User: The target is the regulatory protein MunI from Candidatus Roizmanbacteria, possibly a single domain of it.

Target: MKYKHTYGRLGKEISRIRKAKDISQDNLAVNCNIDRSYLSEIEEGKANPSLKILCNIADGLNIQISQLFINI

Starting antibody Fv: VH: QVQLQQSGAELVRPGTSVKISCKASGYTFIKGYIGWVKQRPGHGLEWIGDILIKDSDTNYNEKFKGKATLTADTSSSTAYMQLSSLTSEDSAVYFCATEVDDDEYWGQGTTLTVSS VL: DIQMTQSSSSFSVSLGDRTTITCKASEDIGNELAWFQQKPGNAPRLLISGASTLQTGVPSRFSGSGSGKDYTLSITSLQTEDVATYYCQQYHGLPITFGGGTKLEIK

A model of the two together, with the target as the first chain:
Amino acid sequence: MKYKHTYGRLGKEISRIRKAKDISQDNLAVNCNIDRSYLSEIEEGKANPSLKILCNIADGLNIQISQLFINI
Amino acid sequence: QVQLQQSGAELVRPGTSVKISCKASGYTFIKGYIGWVKQRPGHGLEWIGDILIKDSDTNYNEKFKGKATLTADTSSSTAYMQLSSLTSEDSAVYFCATEVDDDEYWGQGTTLTVSS
Amino acid sequence: DIQMTQSSSSFSVSLGDRTTITCKASEDIGNELAWFQQKPGNAPRLLISGASTLQTGVPSRFSGSGSGKDYTLSITSLQTEDVATYYCQQYHGLPITFGGGTKLEIK
């Protein structure tokens, strides 16, 4: 089967960092100006977010975007 | 040359568990992943999940959470899939697969028959 | 989940004919679509990725096209070795999902 090995791992890394910083999905979604449901899909690997959305998520987590890929 | 060699066919009773192996050779196992696919007649192909070997990080299809458990042993370059609480719905051919340098490699398949 | 639909379960075709197999996604998958060939007793074989990129060693009579939700696999000169079941697969998002398959048979 064809597989993108990063998209499921990226969502898990977003969730890991968000929880480590004690940020709720509601609060992160508000800070990123996206729906909570869309953030939930991103964290579950069900969505394929653009680079712009990933940059907004990194900003909302107060990290460099490269930190989303360290453990991938 | 890259090869995935799966364990042989299994005939088991309902309510038991089975562990299917997928032995990798010809590439650096720890840097890769192993994905698992179920095939039943009339149900096509279903993705079960995958495991990234380095960290044992897994993704599961929600349909298989609680049914399938994916593990790997780096010392033997072998990935495993355990299927629990077996029913007749688990009777299928199971494949492992990986990608090395943009090429796909598949195991030969393992036939599981769950019969009372 | 992203549903993949292959509307035809089987075709009967003559050797040397051109045939097409269609696949429809329930949402836009951005050309992250693969086609597989499977013969009885064998694992699936990747033919095409990215909707149109032919895999190494796959005959040029195979081609893929489409975008958005609608995708097509074409075989321009059917050979005996092309008798198989063909599956589409999306890799746009998790869970990975496959079409139900299309079996090609000889008339």

Where does the antibody sit?

Expert: Mainly on the target's N-terminus. Target M1 lies among framework residues of both chains, K2 pairs with heavy E99, and Y3 hydrogen-bonds to heavy D50 and N59. CDR-H2 also reaches target R9 and K12. Binder residues are labelled heavy or light, and numbering is sequential along each chain. All structures and binding outcomes here come from computed models of the complex, not from measurement.

User: What happens with heavy T58G in CDR-H2 and light G93N in CDR-L3?

Expert: The mutant ranks lower than the starting design. Heavy T58 makes a backbone hydrogen bond to target K12, while light G93 only grazes Y7, G45 and K46. Exchanging glycines in or out may alter both loops, but the mutant has no reliable placement to check this against.

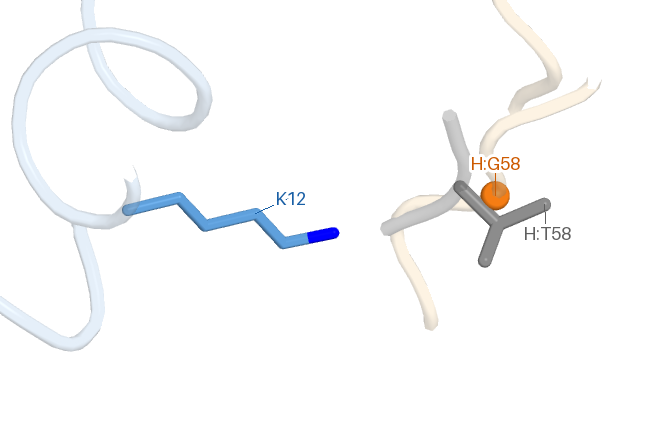
Heavy T58G near target K12, overlaid on the earlier pose, with the old side chain gray, the new one orange and target residues blue. The close-ups each come from a single predicted structure, whose polar contacts are dashed; the discussion ignores those that don't recur across predictions.

User: And heavy N59I with light H92L?

Expert: This pair is computed to be unfavorable. Heavy N59 hydrogen-bonds to target Y3 and K12, which an isoleucine side chain cannot do, and light H92 rests against N48. Lost polar contacts are a plausible cause, though the new pose is uncertain.

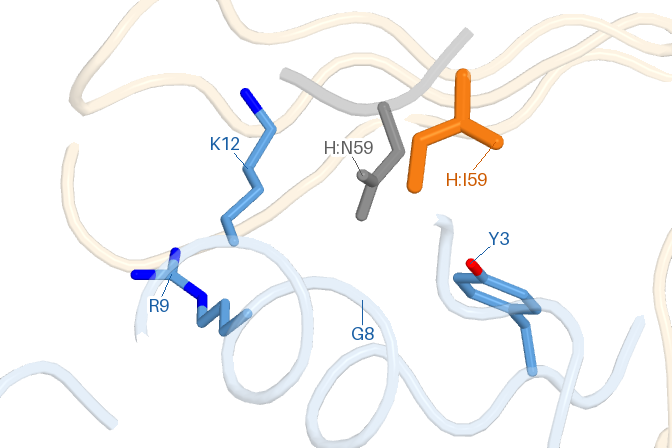
Heavy N59I with target Y3, G8, R9 and K12.

User: What about heavy K54Y and S56G, both in CDR-H2?

Expert: This mutant is expected to be a much stronger binder and becomes the current lead. Neither old residue holds a steady contact, nor does heavy G56. Heavy Y54, however, nestles against target I34, Y38 and I53 and hydrogen-bonds to D35, including its backbone. A ring with a hydroxyl suits this hydrophobic patch with a polar edge.

The pose shifts: heavy K31 gains contact with target Y38 and a salt bridge to E41, while heavy D57 and T58 give up their bonds to the R9 and K12 region. The tyrosine probably drives the gain, although the glycine may help the loop adjust.

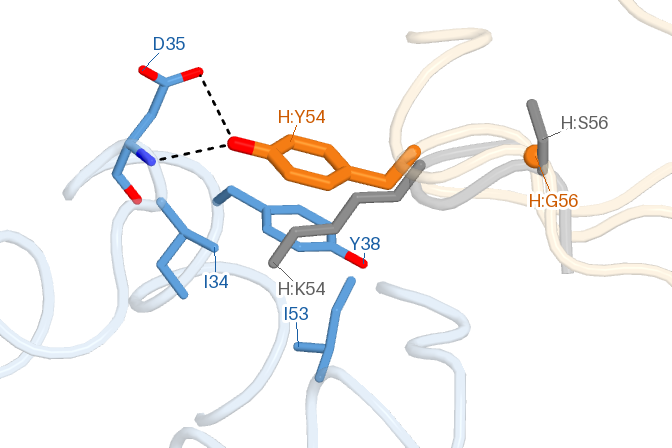
Heavy K54Y and S56G with target I34, D35, Y38 and I53, the old binder overlaid on the new pose.

User: How does heavy D57E fare with heavy E99D in CDR-H3?

Expert: It ranks higher, so both edits join the current lead. Heavy E57 keeps the contact with target S50 and, being longer, reaches K52 for a salt bridge. Shortening heavy 99 loses its salt bridge to target K2 and its contacts with H5, and heavy E104 lets go of the K2 backbone. With bonds both gained and lost, the contacts don't clearly explain the improvement.

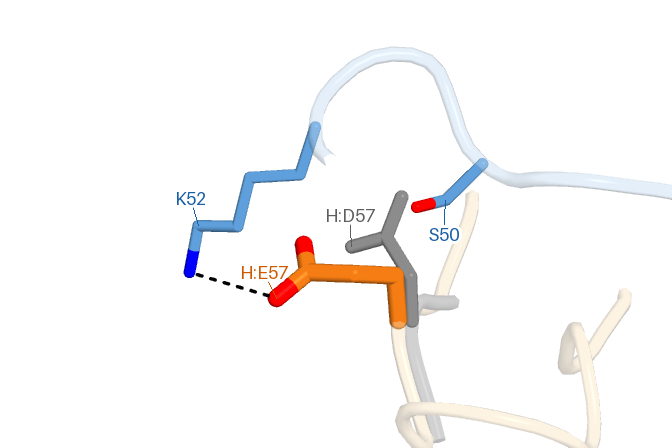
Heavy D57E with target S50 and K52.

User: What do heavy Y54D, heavy D55T and light Y91E do?

Expert: Together they are computed to be strongly unfavorable. Aspartate removes the ring of heavy Y54 and brings negative charge near target D35. Heavy D55 normally hydrogen-bonds to target S50 and touches I53, and light Y91 lies along K2, Y3 and K4. No dependable pose emerges, and any of these edits could be responsible.

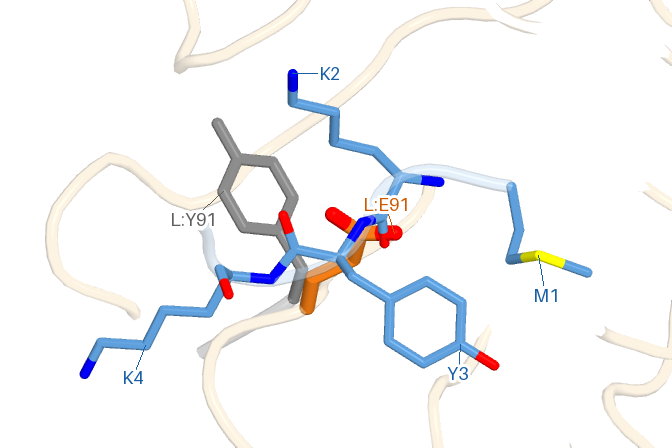
Light Y91E with target M1, K2, Y3 and K4, overlaid on the earlier pose.

User: And heavy Y33I in CDR-H1, with heavy D55N and E57H?

Expert: The mutant ranks far lower than the current lead. Heavy Y33 spans target Y3 and N48, which the shorter isoleucine may fail to do. The other edits remove the acids facing target S50 and K52. This reasoning is inference, since the mutant cannot be placed with confidence.

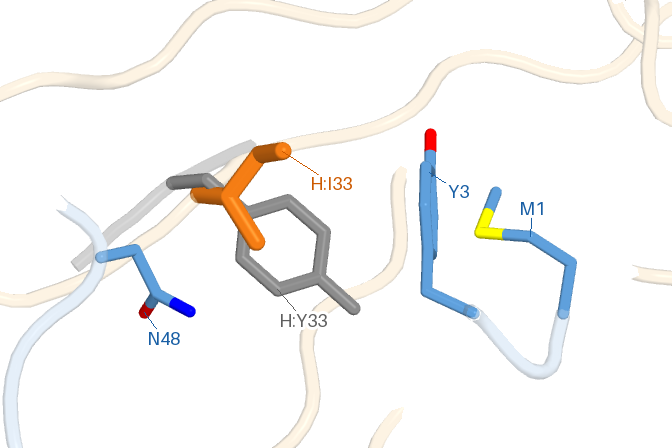
Heavy Y33I with target M1, Y3 and N48, overlaid on the earlier pose.

User: What comes of heavy L52P and D101E?

Expert: A much weaker binder is expected. Heavy 52 still touches target S50, and heavy 101 in CDR-H3 still only brushes K46, so the contacts don't explain the drop. Proline might strain CDR-H2.

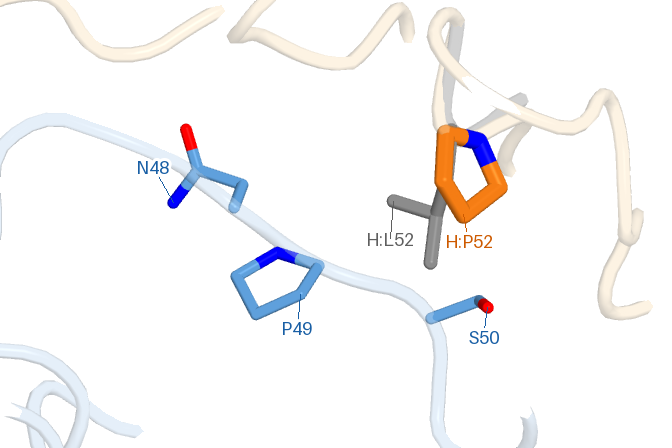
Heavy L52P with target N48, P49 and S50.

User: How about heavy D99Y with light E32Q in CDR-L1?

Expert: That combination ranks lower. The antibody adopts a different pose, in which heavy Y99 touches target K52 and C55 and hydrogen-bonds to N56, where D99 has no steady partner. Light 32 moves from target K4 to I53. These contacts belong to another arrangement, so they don't simply add to the existing interface.

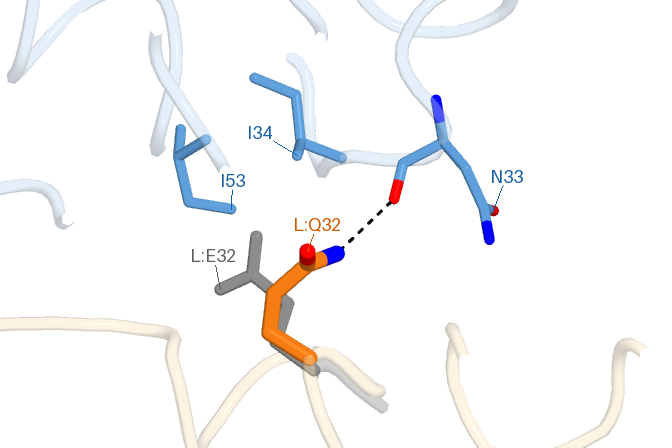
Light E32Q with target N33, I34 and I53, the old binder overlaid on the new pose.

User: What if heavy L52F is paired with light E32F?

Expert: The pair is computed to be very unfavorable. Heavy F52 extends beyond target S50 to Y3, N48 and P49, light F32 stays against K4, and light L46 picks up K2. More contact is evidently not enough. The rings may crowd the interface, or the acid may be missed beside target K4, but the contacts don't settle it.

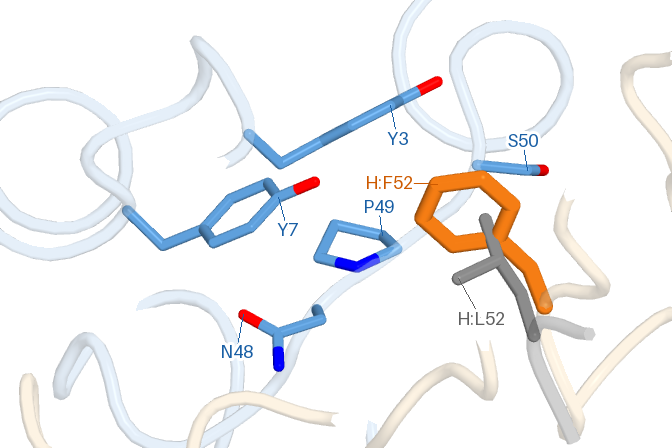
Heavy L52F with target Y3, Y7, N48, P49 and S50.

User: And heavy D50L with D55E?

Expert: This mutant is expected to be a far weaker binder. Heavy L50 touches target Y3 but cannot keep the aspartate's hydrogen bond. Heavy E55 leaves target S50 and I53 for a salt bridge with R9. As the pose shifts, heavy K31 loses target Y38 and E41, and new backbone bonds from CDR-H1 to R9 and M1 apparently don't compensate.

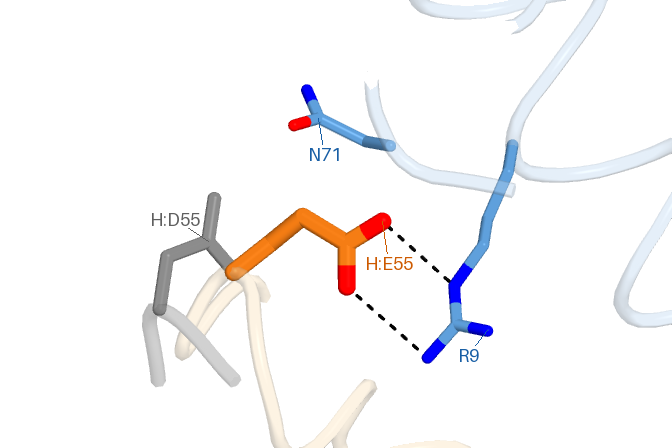
Heavy D55E with target R9 and N71, the old binder overlaid on the new pose.

User: What about heavy G32D, heavy D50W and light S49T?

Expert: They rank far lower, and the model gives no trustworthy pose. Tryptophan replaces the acid that hydrogen-bonds to target Y3. The other edits enlarge small residues, heavy G32 near target N48 and light S49 against K2, so crowding is also possible.

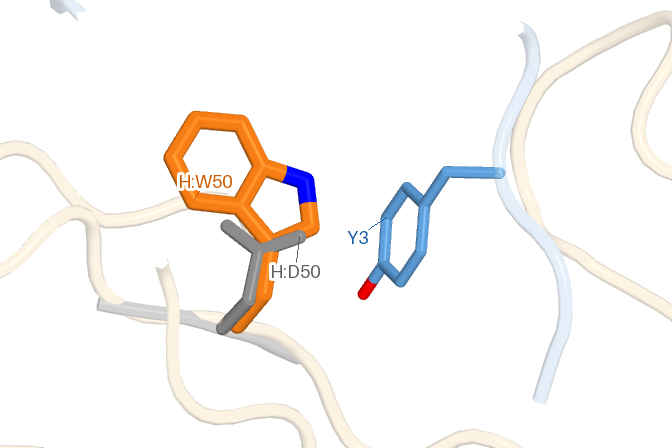
Heavy D50W with target Y3, overlaid on the earlier pose.

User: How do heavy Y54N, D99E and D101A turn out?

Expert: The set is computed to be highly unfavorable, leaving the pose unresolved. Heavy D99 and D101 make little contact, and an earlier lead carries E99. Suspicion therefore falls on heavy 54, where asparagine can hydrogen-bond but offers no ring to target I34, Y38 and I53.

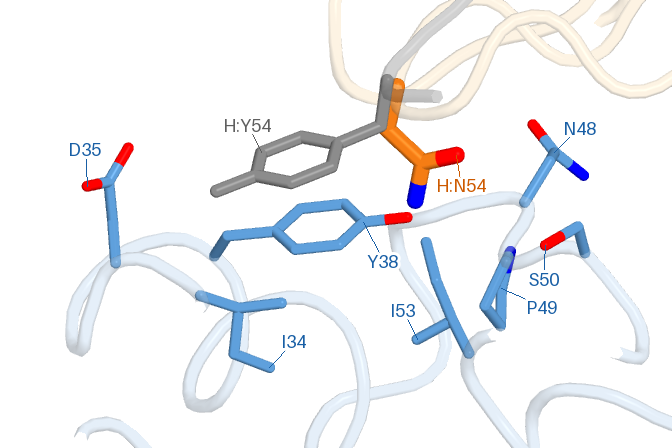
Heavy Y54N with target I34, D35, Y38 and I53, overlaid on the earlier pose.

User: And heavy G32Q, heavy L52A and light Y91L?

Expert: The expectation is a much weaker binder. Glutamine adds bulk near target N48, alanine trims the side chain touching S50, and leucine replaces the ring along K2, Y3 and K4. Each could spoil the fit, but no convincing pose is available to separate them.

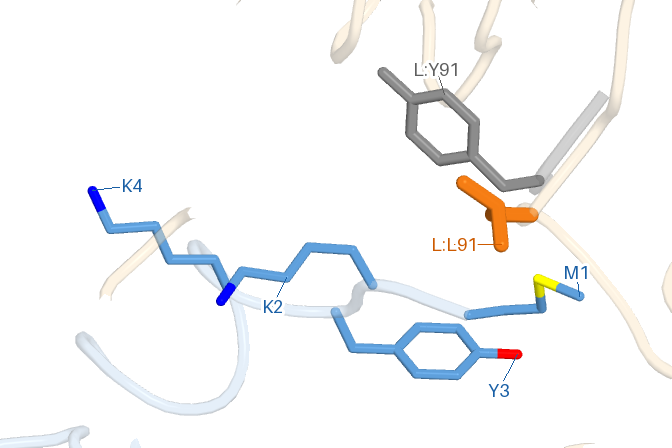
Light Y91L with target M1, K2, Y3 and K4.

User: What happens with heavy K31S, E57D and E104D?

Expert: The mutant ranks higher and becomes the current lead. Heavy S31 keeps contact with target Y38, E41 and A47 and the backbone hydrogen bond with N48, but loses the E41 salt bridge and contact with K46. Heavy D57 stays on target S50 without reaching K52. Heavy D104 retains the bond to the M1 backbone, with less packing.

Elsewhere, heavy Y33 gains packing and a backbone bond on target M1, and heavy D99 bonds to the Y3 backbone. Heavy W47 loses its bond to target Y3, light E32 leaves K4, and light Q89 leaves M1. The shorter side chains may let the N-terminus settle better, and neither lost salt bridge appears essential.

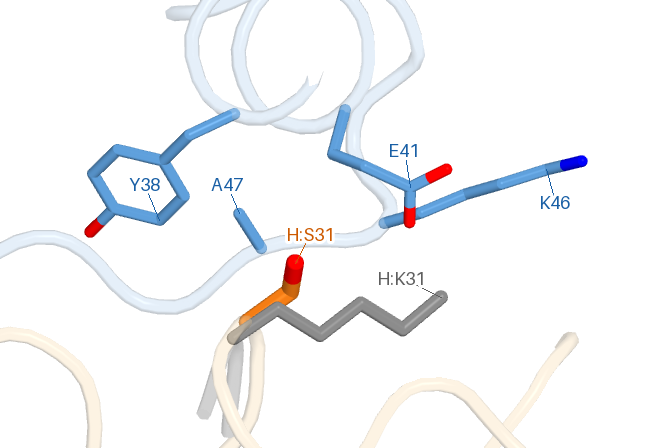
Heavy K31S with target Y38, E41, K46 and A47.

User: What about heavy G35D with D101N?

Expert: These edits are computed to be strongly unfavorable. Heavy D35 presses on target M1, which the glycine scarcely meets, while heavy 101 remains marginal to K46. Light I96 gains target M1, but light F36 loses it and light Q89 loses K2. A charge in the methionine's largely hydrophobic pocket probably displaces the N-terminus.

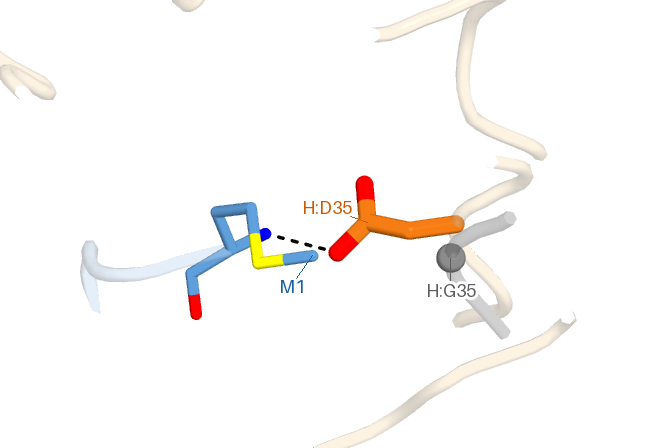
Heavy G35D with target M1.

User: And heavy Y54E with D104E?

Expert: The mutant ranks far lower and has no reliable pose. Heavy E104 bonds to the target M1 backbone in earlier leads, as D104 does now, so heavy E54 is the likelier cause. It puts an acid against the hydrophobic patch and beside target D35.

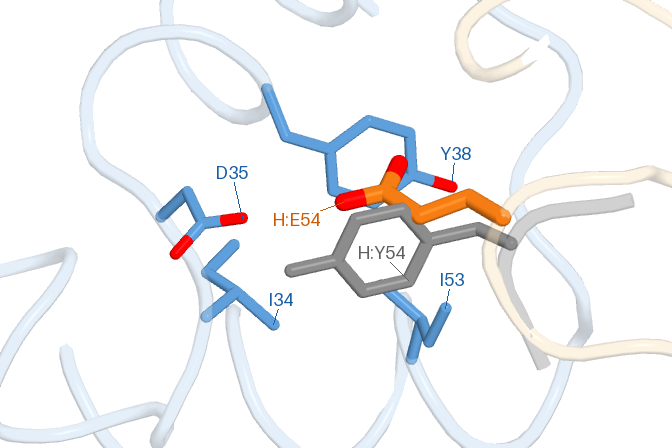
Heavy Y54E with target I34, D35, Y38 and I53, overlaid on the earlier pose.

User: Which design is best overall?

Expert: The one carrying heavy K31S, K54Y, S56G, E99D and E104D, with heavy 57 back at aspartate and the light chain unchanged. It is expected to be a much stronger binder than the start, with moderate confidence in its predicted interface.

Its sequences: VH: QVQLQQSGAELVRPGTSVKISCKASGYTFISGYIGWVKQRPGHGLEWIGDILIYDGDTNYNEKFKGKATLTADTSSSTAYMQLSSLTSEDSAVYFCATDVDDDDYWGQGTTLTVSS VL: DIQMTQSSSSFSVSLGDRTTITCKASEDIGNELAWFQQKPGNAPRLLISGASTLQTGVPSRFSGSGSGKDYTLSITSLQTEDVATYYCQQYHGLPITFGGGTKLEIK

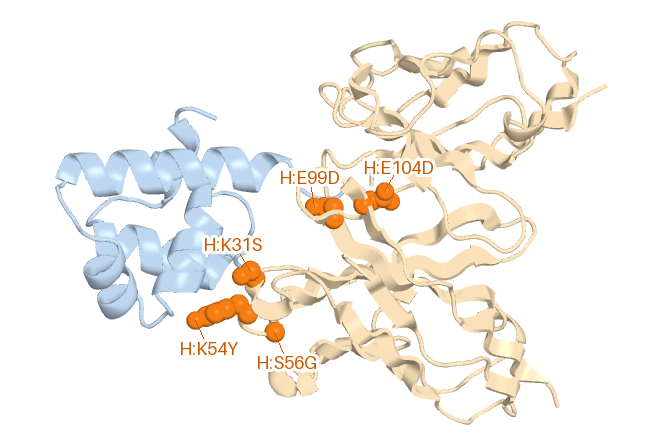
The whole final complex, with the target pale blue, the binder pale orange and side chains that differ from the start as orange spheres.

User: What does this target want from a binder?

Expert: The predictions favor a grip on two areas. At the N-terminus, target M1 sits among the aromatic heavy Y33, W47 and W106 and light F36. Light Q89 and Y91 hold target K2, heavy D50 hydrogen-bonds to Y3, and short acids at heavy 99 and 104 bond to the target backbone.

In the second area, the predictions favor tyrosine at heavy 54 against target I34, D35, Y38 and I53. Heavy L52 and D55 support it at target S50, and a small serine at heavy 31 suffices beside Y38 and E41.

They disfavor acids or asparagine at heavy 54, larger residues in place of heavy G32 and G35, and the replacements tried for heavy Y33, D50, L52 and D55 and light Y91. Every mutant combines edits, so these preferences are inferred. Extra salt bridges or contacts alone are a poor guide, especially when they pull the antibody away from these two areas.